Shaping a minibinder against a Knr4/Smi1-like protein

We begin with a helical minibinder of 91 residues, which rests its third and fourth helices and its N-terminal loop against a Knr4/Smi1-like domain-containing protein from Intrasporangiaceae. All structures and binding effects here are predicted by computation, and none has been measured at the bench.

The target sequence is: MALTGSPSASRPQNVRDARWGEAVSDEEIAAAEQQLGLRLPPDWRDFLQGGPWLREGWLASGQFLQCYGPTEASELIAAWDPGAARHPGIYLLGGDGSRDLYCVDLRDAKPAVQLTDITSSGWHDAEPLLPSVSQFVDAIRDGSLRAYPQQ

The starting binder is: RPPRIQLRKPPTKEDLELLEEVIEDLEEAKENPPTEEEQEEFMEKVEKFSNKDLKAIAVALMVQAAAGGSQAERFKEKLEDLKEAYEELTQ

Co-folded model of the target and the binder:
Amino acid sequence: MALTGSPSASRPQNVRDARWGEAVSDEEIAAAEQQLGLRLPPDWRDFLQGGPWLREGWLASGQFLQCYGPTEASELIAAWDPGAARHPGIYLLGGDGSRDLYCVDLRDAKPAVQLTDITSSGWHDAEPLLPSVSQFVDAIRDGSLRAYPQQ
Amino acid sequence: RPPRIQLRKPPTKEDLELLEEVIEDLEEAKENPPTEEEQEEFMEKVEKFSNKDLKAIAVALMVQAAAGGSQAERFKEKLEDLKEAYEELTQ
């Protein structure tokens, strides 16, 4: 049979209690981009469209992660930071299911992924976590993502 | 399963009294999506928490309630977890 067969490399490894999202349509991407007035980073679009993608679960690092689909993210931003008044250019990638949010400033062409808190009052409350969305996706897939340093 | 509610510090008696009031507001938001005015009033109320974890949890729940869609289901699940935590903290 196929000797080169292996599990898809696009799926995260060793995720506990995972819920998976189905590949996101071009139409859903376009609707969210229109509502936000922003273009999603290509690596994030690829992650969402290459489904199944990790909607939530416990990563090998011990981190609980939720990733947001684009409709979900646009609704969260509208509720959390109407008109992006506190965080110009913000897009939400995910969170820890509690207070932590993973976000990017899409005014930058190649934004770092930043960590902030649901109570953030602006970009000054955010801290760079990973230098690129590509690295964020890689950290999800290999299970190494953590919001805080290891002991 | 999402993480249980985790408080890094014990809440004060005043925090628990406020939490009861906050839970009532969130129960109303479950039945009727909150207006912008209701969200603002709620945010001013939760600023009074001395326990930062309770403040963040309350804010997250209100945002989830206001966002709707799949966030509304997460809101309902998390609200029940918060109510259970409140009962345990006040026994």

The binder's P2 and P3 lie against the target's F64, with P3 also on W58. Along the third helix, binder D53 forms a salt bridge with target R99, and small side chains cover the target's I118, W80 and L76. From the fourth helix, binder Q71 and R74 reach target E72. Each round alters the parent sequence, meaning the best design so far, and is judged against it.

The first round changes R to P at position 8 and A to K at position 60, and is predicted to be very damaging. Proline removes a positive charge from beside the target's R99 and makes no lasting contact. Lysine keeps alanine's contact with target I118 and adds a hydrogen bond to the backbone of S98. A charge may be unwelcome beside that hydrophobic residue, or proline may distort the loop.

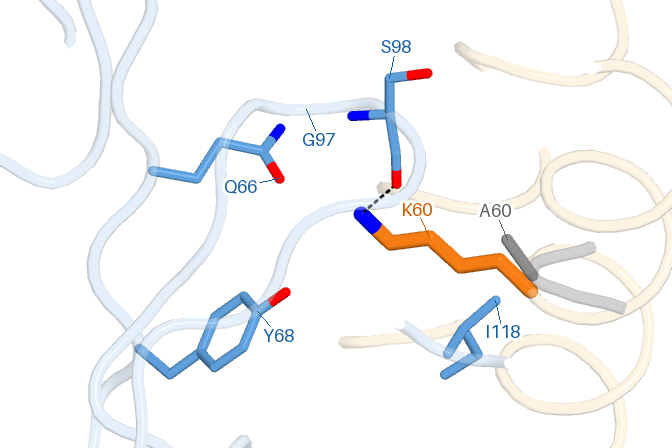
A to K at binder position 60 near target G97, S98 and I118, with the old side chain gray, the new one orange and target residues blue. Dashes in these pictures mark polar contacts in a single prediction; the text goes by what most predictions agree on, which may be fewer bonds.

Next come A to E at position 56 and V to I at position 63, and the modelled interaction gets much weaker. Locally, both look attractive: glutamate forms a salt bridge with target R99, and isoleucine extends from target W80 to A79 and I118. But binder P3 leaves the target's W58 and F64, and binder V59 leaves T119. The bulkier side chains may disturb how the whole binder sits.

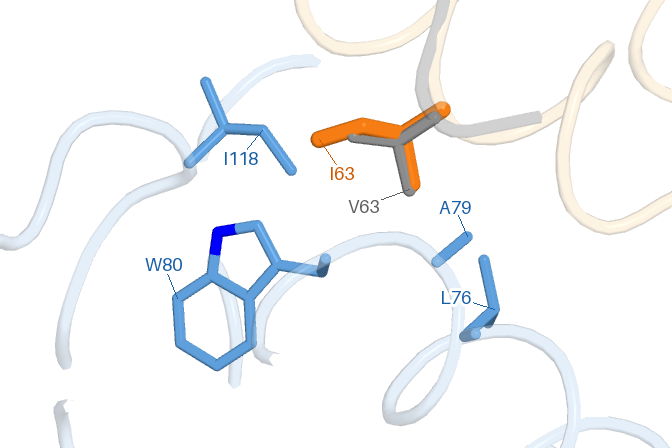
V to I at binder position 63, with target L76, A79, W80 and I118.

With V to Q at position 59 and A to E at position 66, the design is far inferior by the score. Valine lay against the target's I118 and T119, which glutamine only grazes. Glutamate gives up alanine's faint contact with target A79. Trading nonpolar contact for polar groups without partners is a plausible cause.

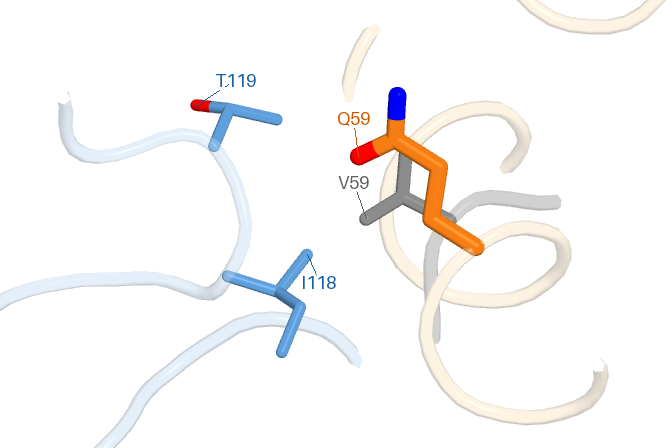
V to Q at binder position 59, with target I118 and T119.

Changing A to Q at position 56 and A to S at position 60 is expected to reduce affinity. Glutamine stays on target R99 and adds a hydrogen bond to D117, while serine touches target I118 as alanine did. Other contacts appear, though binder A67 loses target E75. The contacts do not readily explain the decline, but polar groups do pay a price for shedding water.

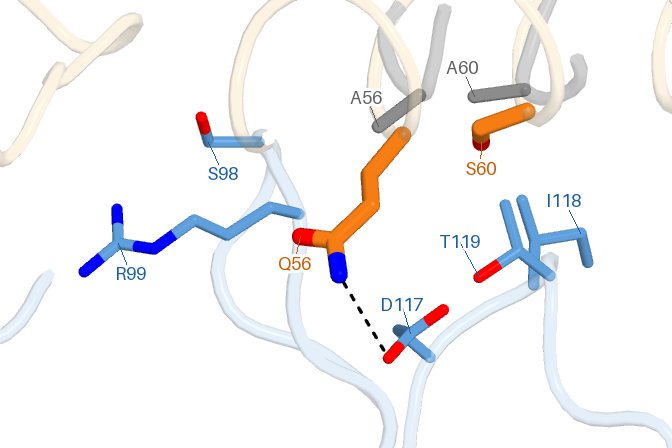
A to Q at binder position 56 and A to S at position 60, with target R99, D117 and I118.

Now we change R to P at position 4 and K to Y at position 55, which is predicted to be advantageous. Neither arginine nor proline holds a steady contact, and tyrosine lies on target T119 just as lysine did, so the contacts leave the gain unexplained. Proline might stiffen the loop, and a ring might cover the threonine better. Both changes enter the parent sequence.

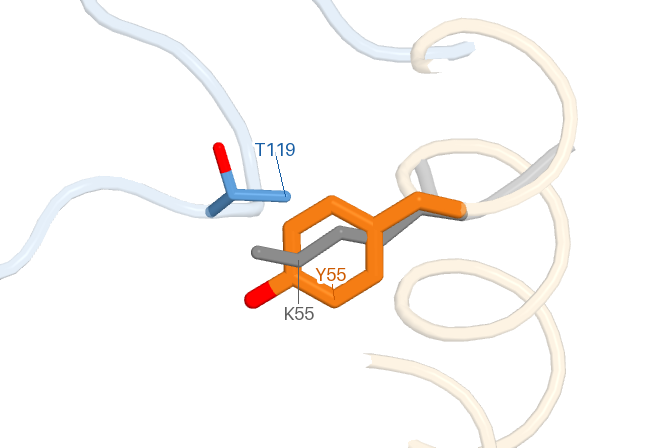
K to Y at binder position 55, with target T119.

The next round, A to Y at position 67 and Q to N at position 71, is expected to reduce affinity sharply. In the parent sequence, alanine sits against the target's E75 and L76, while glutamine hydrogen-bonds to E72 and touches L76. The variant cannot be placed reliably, so we have no new contacts to read. Tyrosine may be too large, or asparagine too short.

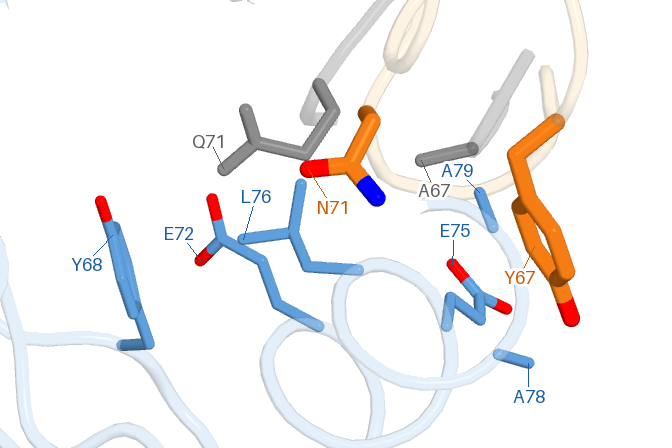
A to Y at binder position 67 and Q to N at position 71, with target E72, E75 and L76.

When we change A to F at position 60 and L to I at position 61, the modelled interaction gets stronger. Alanine reached only target I118, whereas phenylalanine also meets L76, R99 and L101. Position 61 has no stable target contact either way. The loop also rearranges, with binder P4 settling on the target's W58, F64 and G97 as the residues before it give up contacts. Filling a largely hydrophobic hollow is the likeliest benefit, although the two changes are not tested apart. We carry both forward.

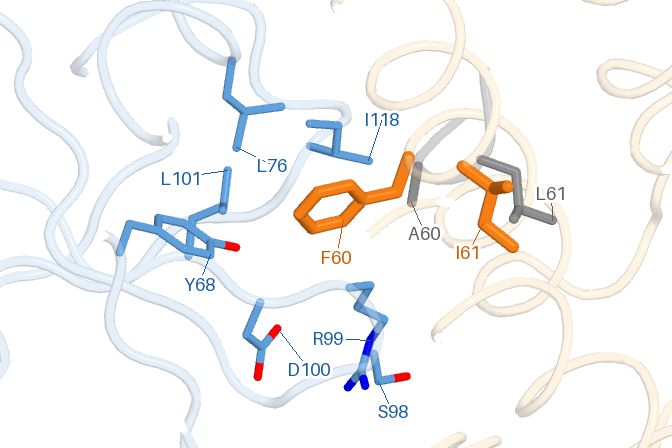
A to F at binder position 60 and L to I at position 61, with target L76, R99, L101 and I118.

Changing I to N at position 5 and D to V at position 53 is predicted to be severely damaging. Isoleucine only brushed the target's G97 and S98, but aspartate formed a salt bridge with R99, which valine cannot do. No trustworthy binding arrangement emerges. The missing charge is a natural suspect, though asparagine may contribute.

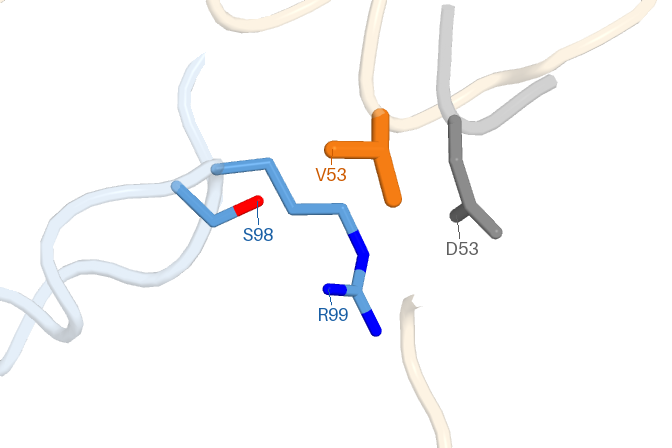
D to V at binder position 53, laid onto the earlier design's pose, with target S98 and R99.

Then come R to E at position 74 and E to Y at position 77, a pair that is inferior by the score. Arginine made salt bridges with the target's E56 and E72, lay against Y68 and hydrogen-bonded to the backbone of C67. Its replacement gains a salt bridge to target R19 but puts negative charge near both glutamates. At position 77, the old salt bridge with R19 dwindles to a glancing touch. This patch of mixed charge seems to suit the original arrangement better.

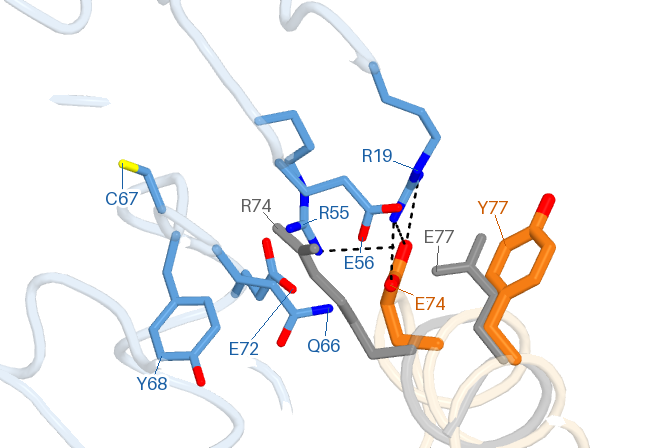
R to E at binder position 74 and E to Y at position 77, with target R19, R55, E56 and E72.

With F to E at position 60 and R to S at position 74, the modelled interaction gets far weaker. Glutamate touches only target S98, abandoning the hollow that phenylalanine filled, and serine keeps none of arginine's partners. The binder shifts, and its P3 replaces P4 on the target's W58 and F64. Two likely anchors go at once, so we cannot divide the loss between them.

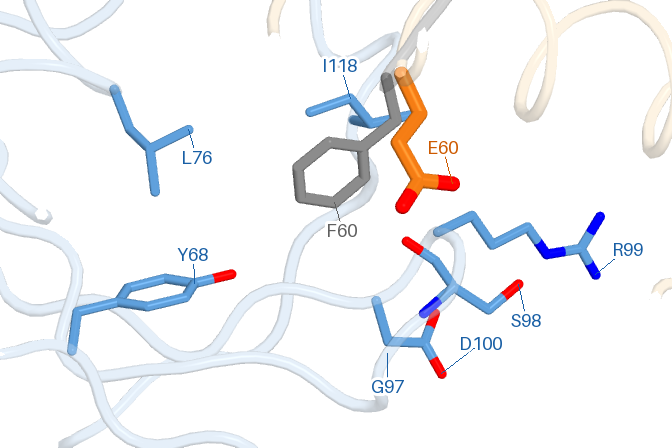
F to E at binder position 60, with target L76, S98, R99 and I118.

Changing S to K at position 50 and V to H at position 63 is expected to enhance affinity. Position 50 stays clear of the target. Valine touched the target's A79 and W80, and histidine now touches W80 and I118. Binder A67 and Q71 gain contacts with target E75, while binder V59 slips off I118. Since isoleucine reached W80 and I118 in an unsuccessful pair, histidine's flat ring may matter more than reach alone, though lysine could also help. This becomes the parent sequence.

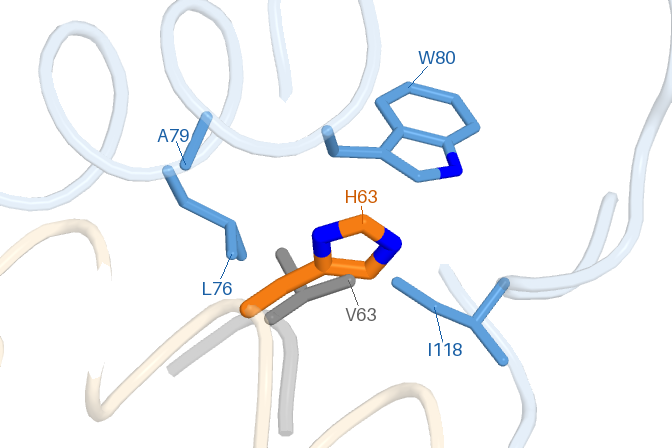
V to H at binder position 63, with target A79, W80 and I118.

We next change Q to N at position 6 and I to Y at position 57, and the result is greatly inferior by the score. Glutamine lay against target S98 and bonded to it through the binder's backbone; with asparagine, that hydrogen bond moves to R99. Tyrosine, replacing a residue that hardly met the target, hydrogen-bonds to S98 and touches I118. Meanwhile binder Y55 loses target T119, suggesting that the new ring nudges the helix out of place.

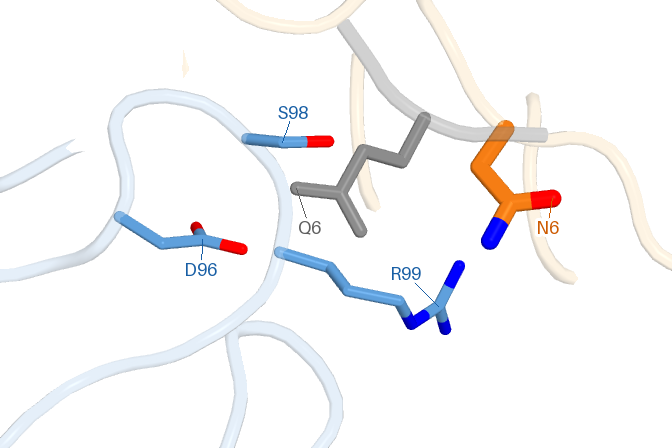
Q to N at binder position 6, with target D96, S98 and R99.

The pairing of Q to E at position 6 with D to E at position 53 is predicted to be highly damaging. Again the backbone bond from position 6 moves from target S98 to R99. The longer acid at position 53 keeps its salt bridge with R99 and reaches target T119. Yet the binder moves, its P4 leaving the target's F64 and G97 and its Y55 leaving T119. Keeping the salt bridge is evidently not enough.

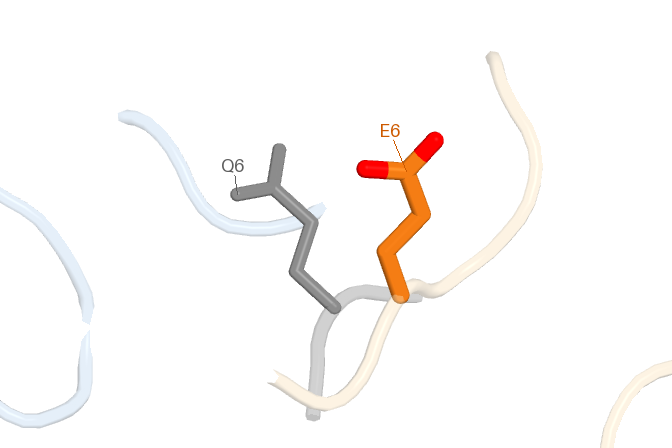
Q to E at binder position 6, with the old binder laid onto the new pose and no target residue close enough to draw.

Changing N to G at position 51 and Q to A at position 71 makes the modelled interaction much weaker. Asparagine had no regular target partner, whereas glutamine hydrogen-bonded to the backbone of target E72 and lay against L76. The variant finds no dependable position. Alanine may remove an important link, though glycine could also loosen the binder's loop.

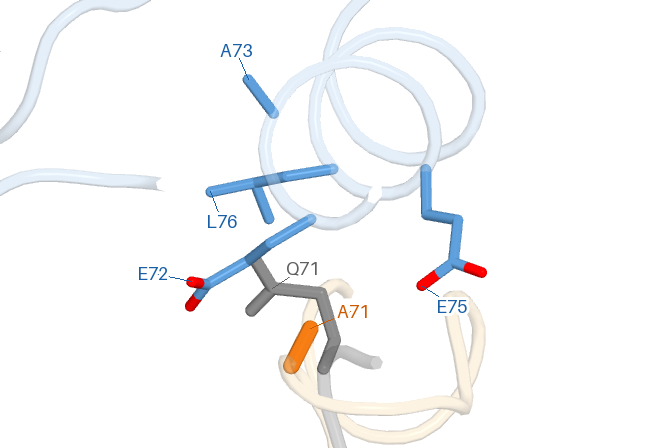
Q to A at binder position 71, with target E72, E75 and L76.

With Q to E at position 6 and F to W at position 60, we expect a large reduction in affinity. Glutamate loses glutamine's hold on target S98. Tryptophan keeps the target's L76, L101 and I118 but trades R99 for W80, and binder P4 again leaves F64 and G97. The larger ring may fit poorly, but the same glutamate appeared in another failed pair, so we cannot single out tryptophan.

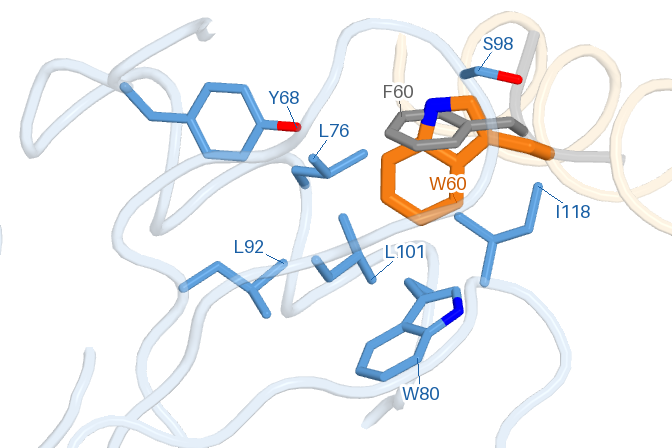
F to W at binder position 60, with target L76, W80, L101 and I118.

Changing Q to R at position 71 and K to L at position 78 is predicted to be very damaging. Glutamine's side-chain bond to the backbone of target E72 is at stake, as are lysine's bonds to the backbone of target G97 and S98, which leucine cannot make. The binder's placement becomes uncertain. Shorter, smaller and charged replacements for binder Q71 have all ended this way, which suggests a precise fit, although each came with another change.

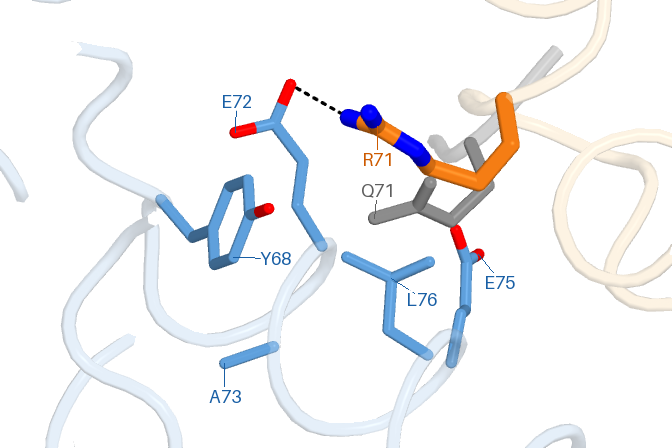
Q to R at binder position 71, with target Y68, E72, E75 and L76.

The best design overall therefore carries P4, K50, Y55, F60, I61 and H63. It is far superior to the start by the score, and its interface is predicted with confidence.

Its sequence is: RPPPIQLRKPPTKEDLELLEEVIEDLEEAKENPPTEEEQEEFMEKVEKFKNKDLYAIAVFIMHQAAAGGSQAERFKEKLEDLKEAYEELTQ

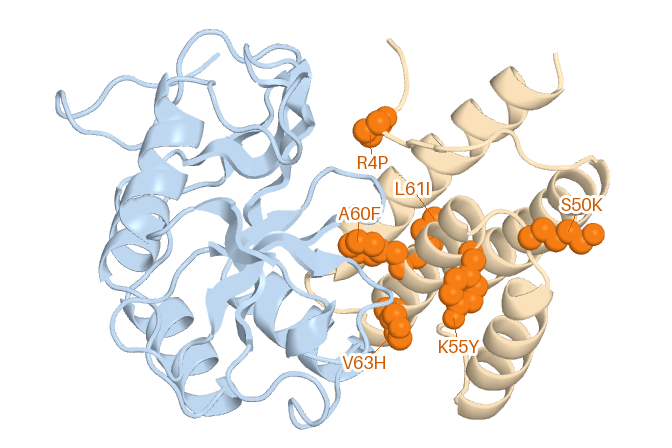
The whole final complex, with the target pale blue, the binder pale orange and side chains that differ from the start as orange spheres.

So what does this target want? The predictions favor a central phenylalanine at binder position 60, among the target's L76, L101 and I118, with histidine at 63 against W80 and tyrosine at 55 on T119. They favor a loop with proline at 4 on the target's W58 and F64, and glutamine at 6 beside S98. Around these, they favor keeping binder D53 paired with target R99, binder Q71 and R74 at target E72, binder E77 near target R19 and R55, and binder K78 on the backbone of G97 and S98.

Because changes came in pairs, these preferences are inferences. The predictions lean against polar or charged side chains at binder positions 59 and 60, added bulk at 56, 57 and 67, and any of the tested replacements for Q71. Above all, they warn against gaining a hydrogen bond or salt bridge while the contacts around it come apart.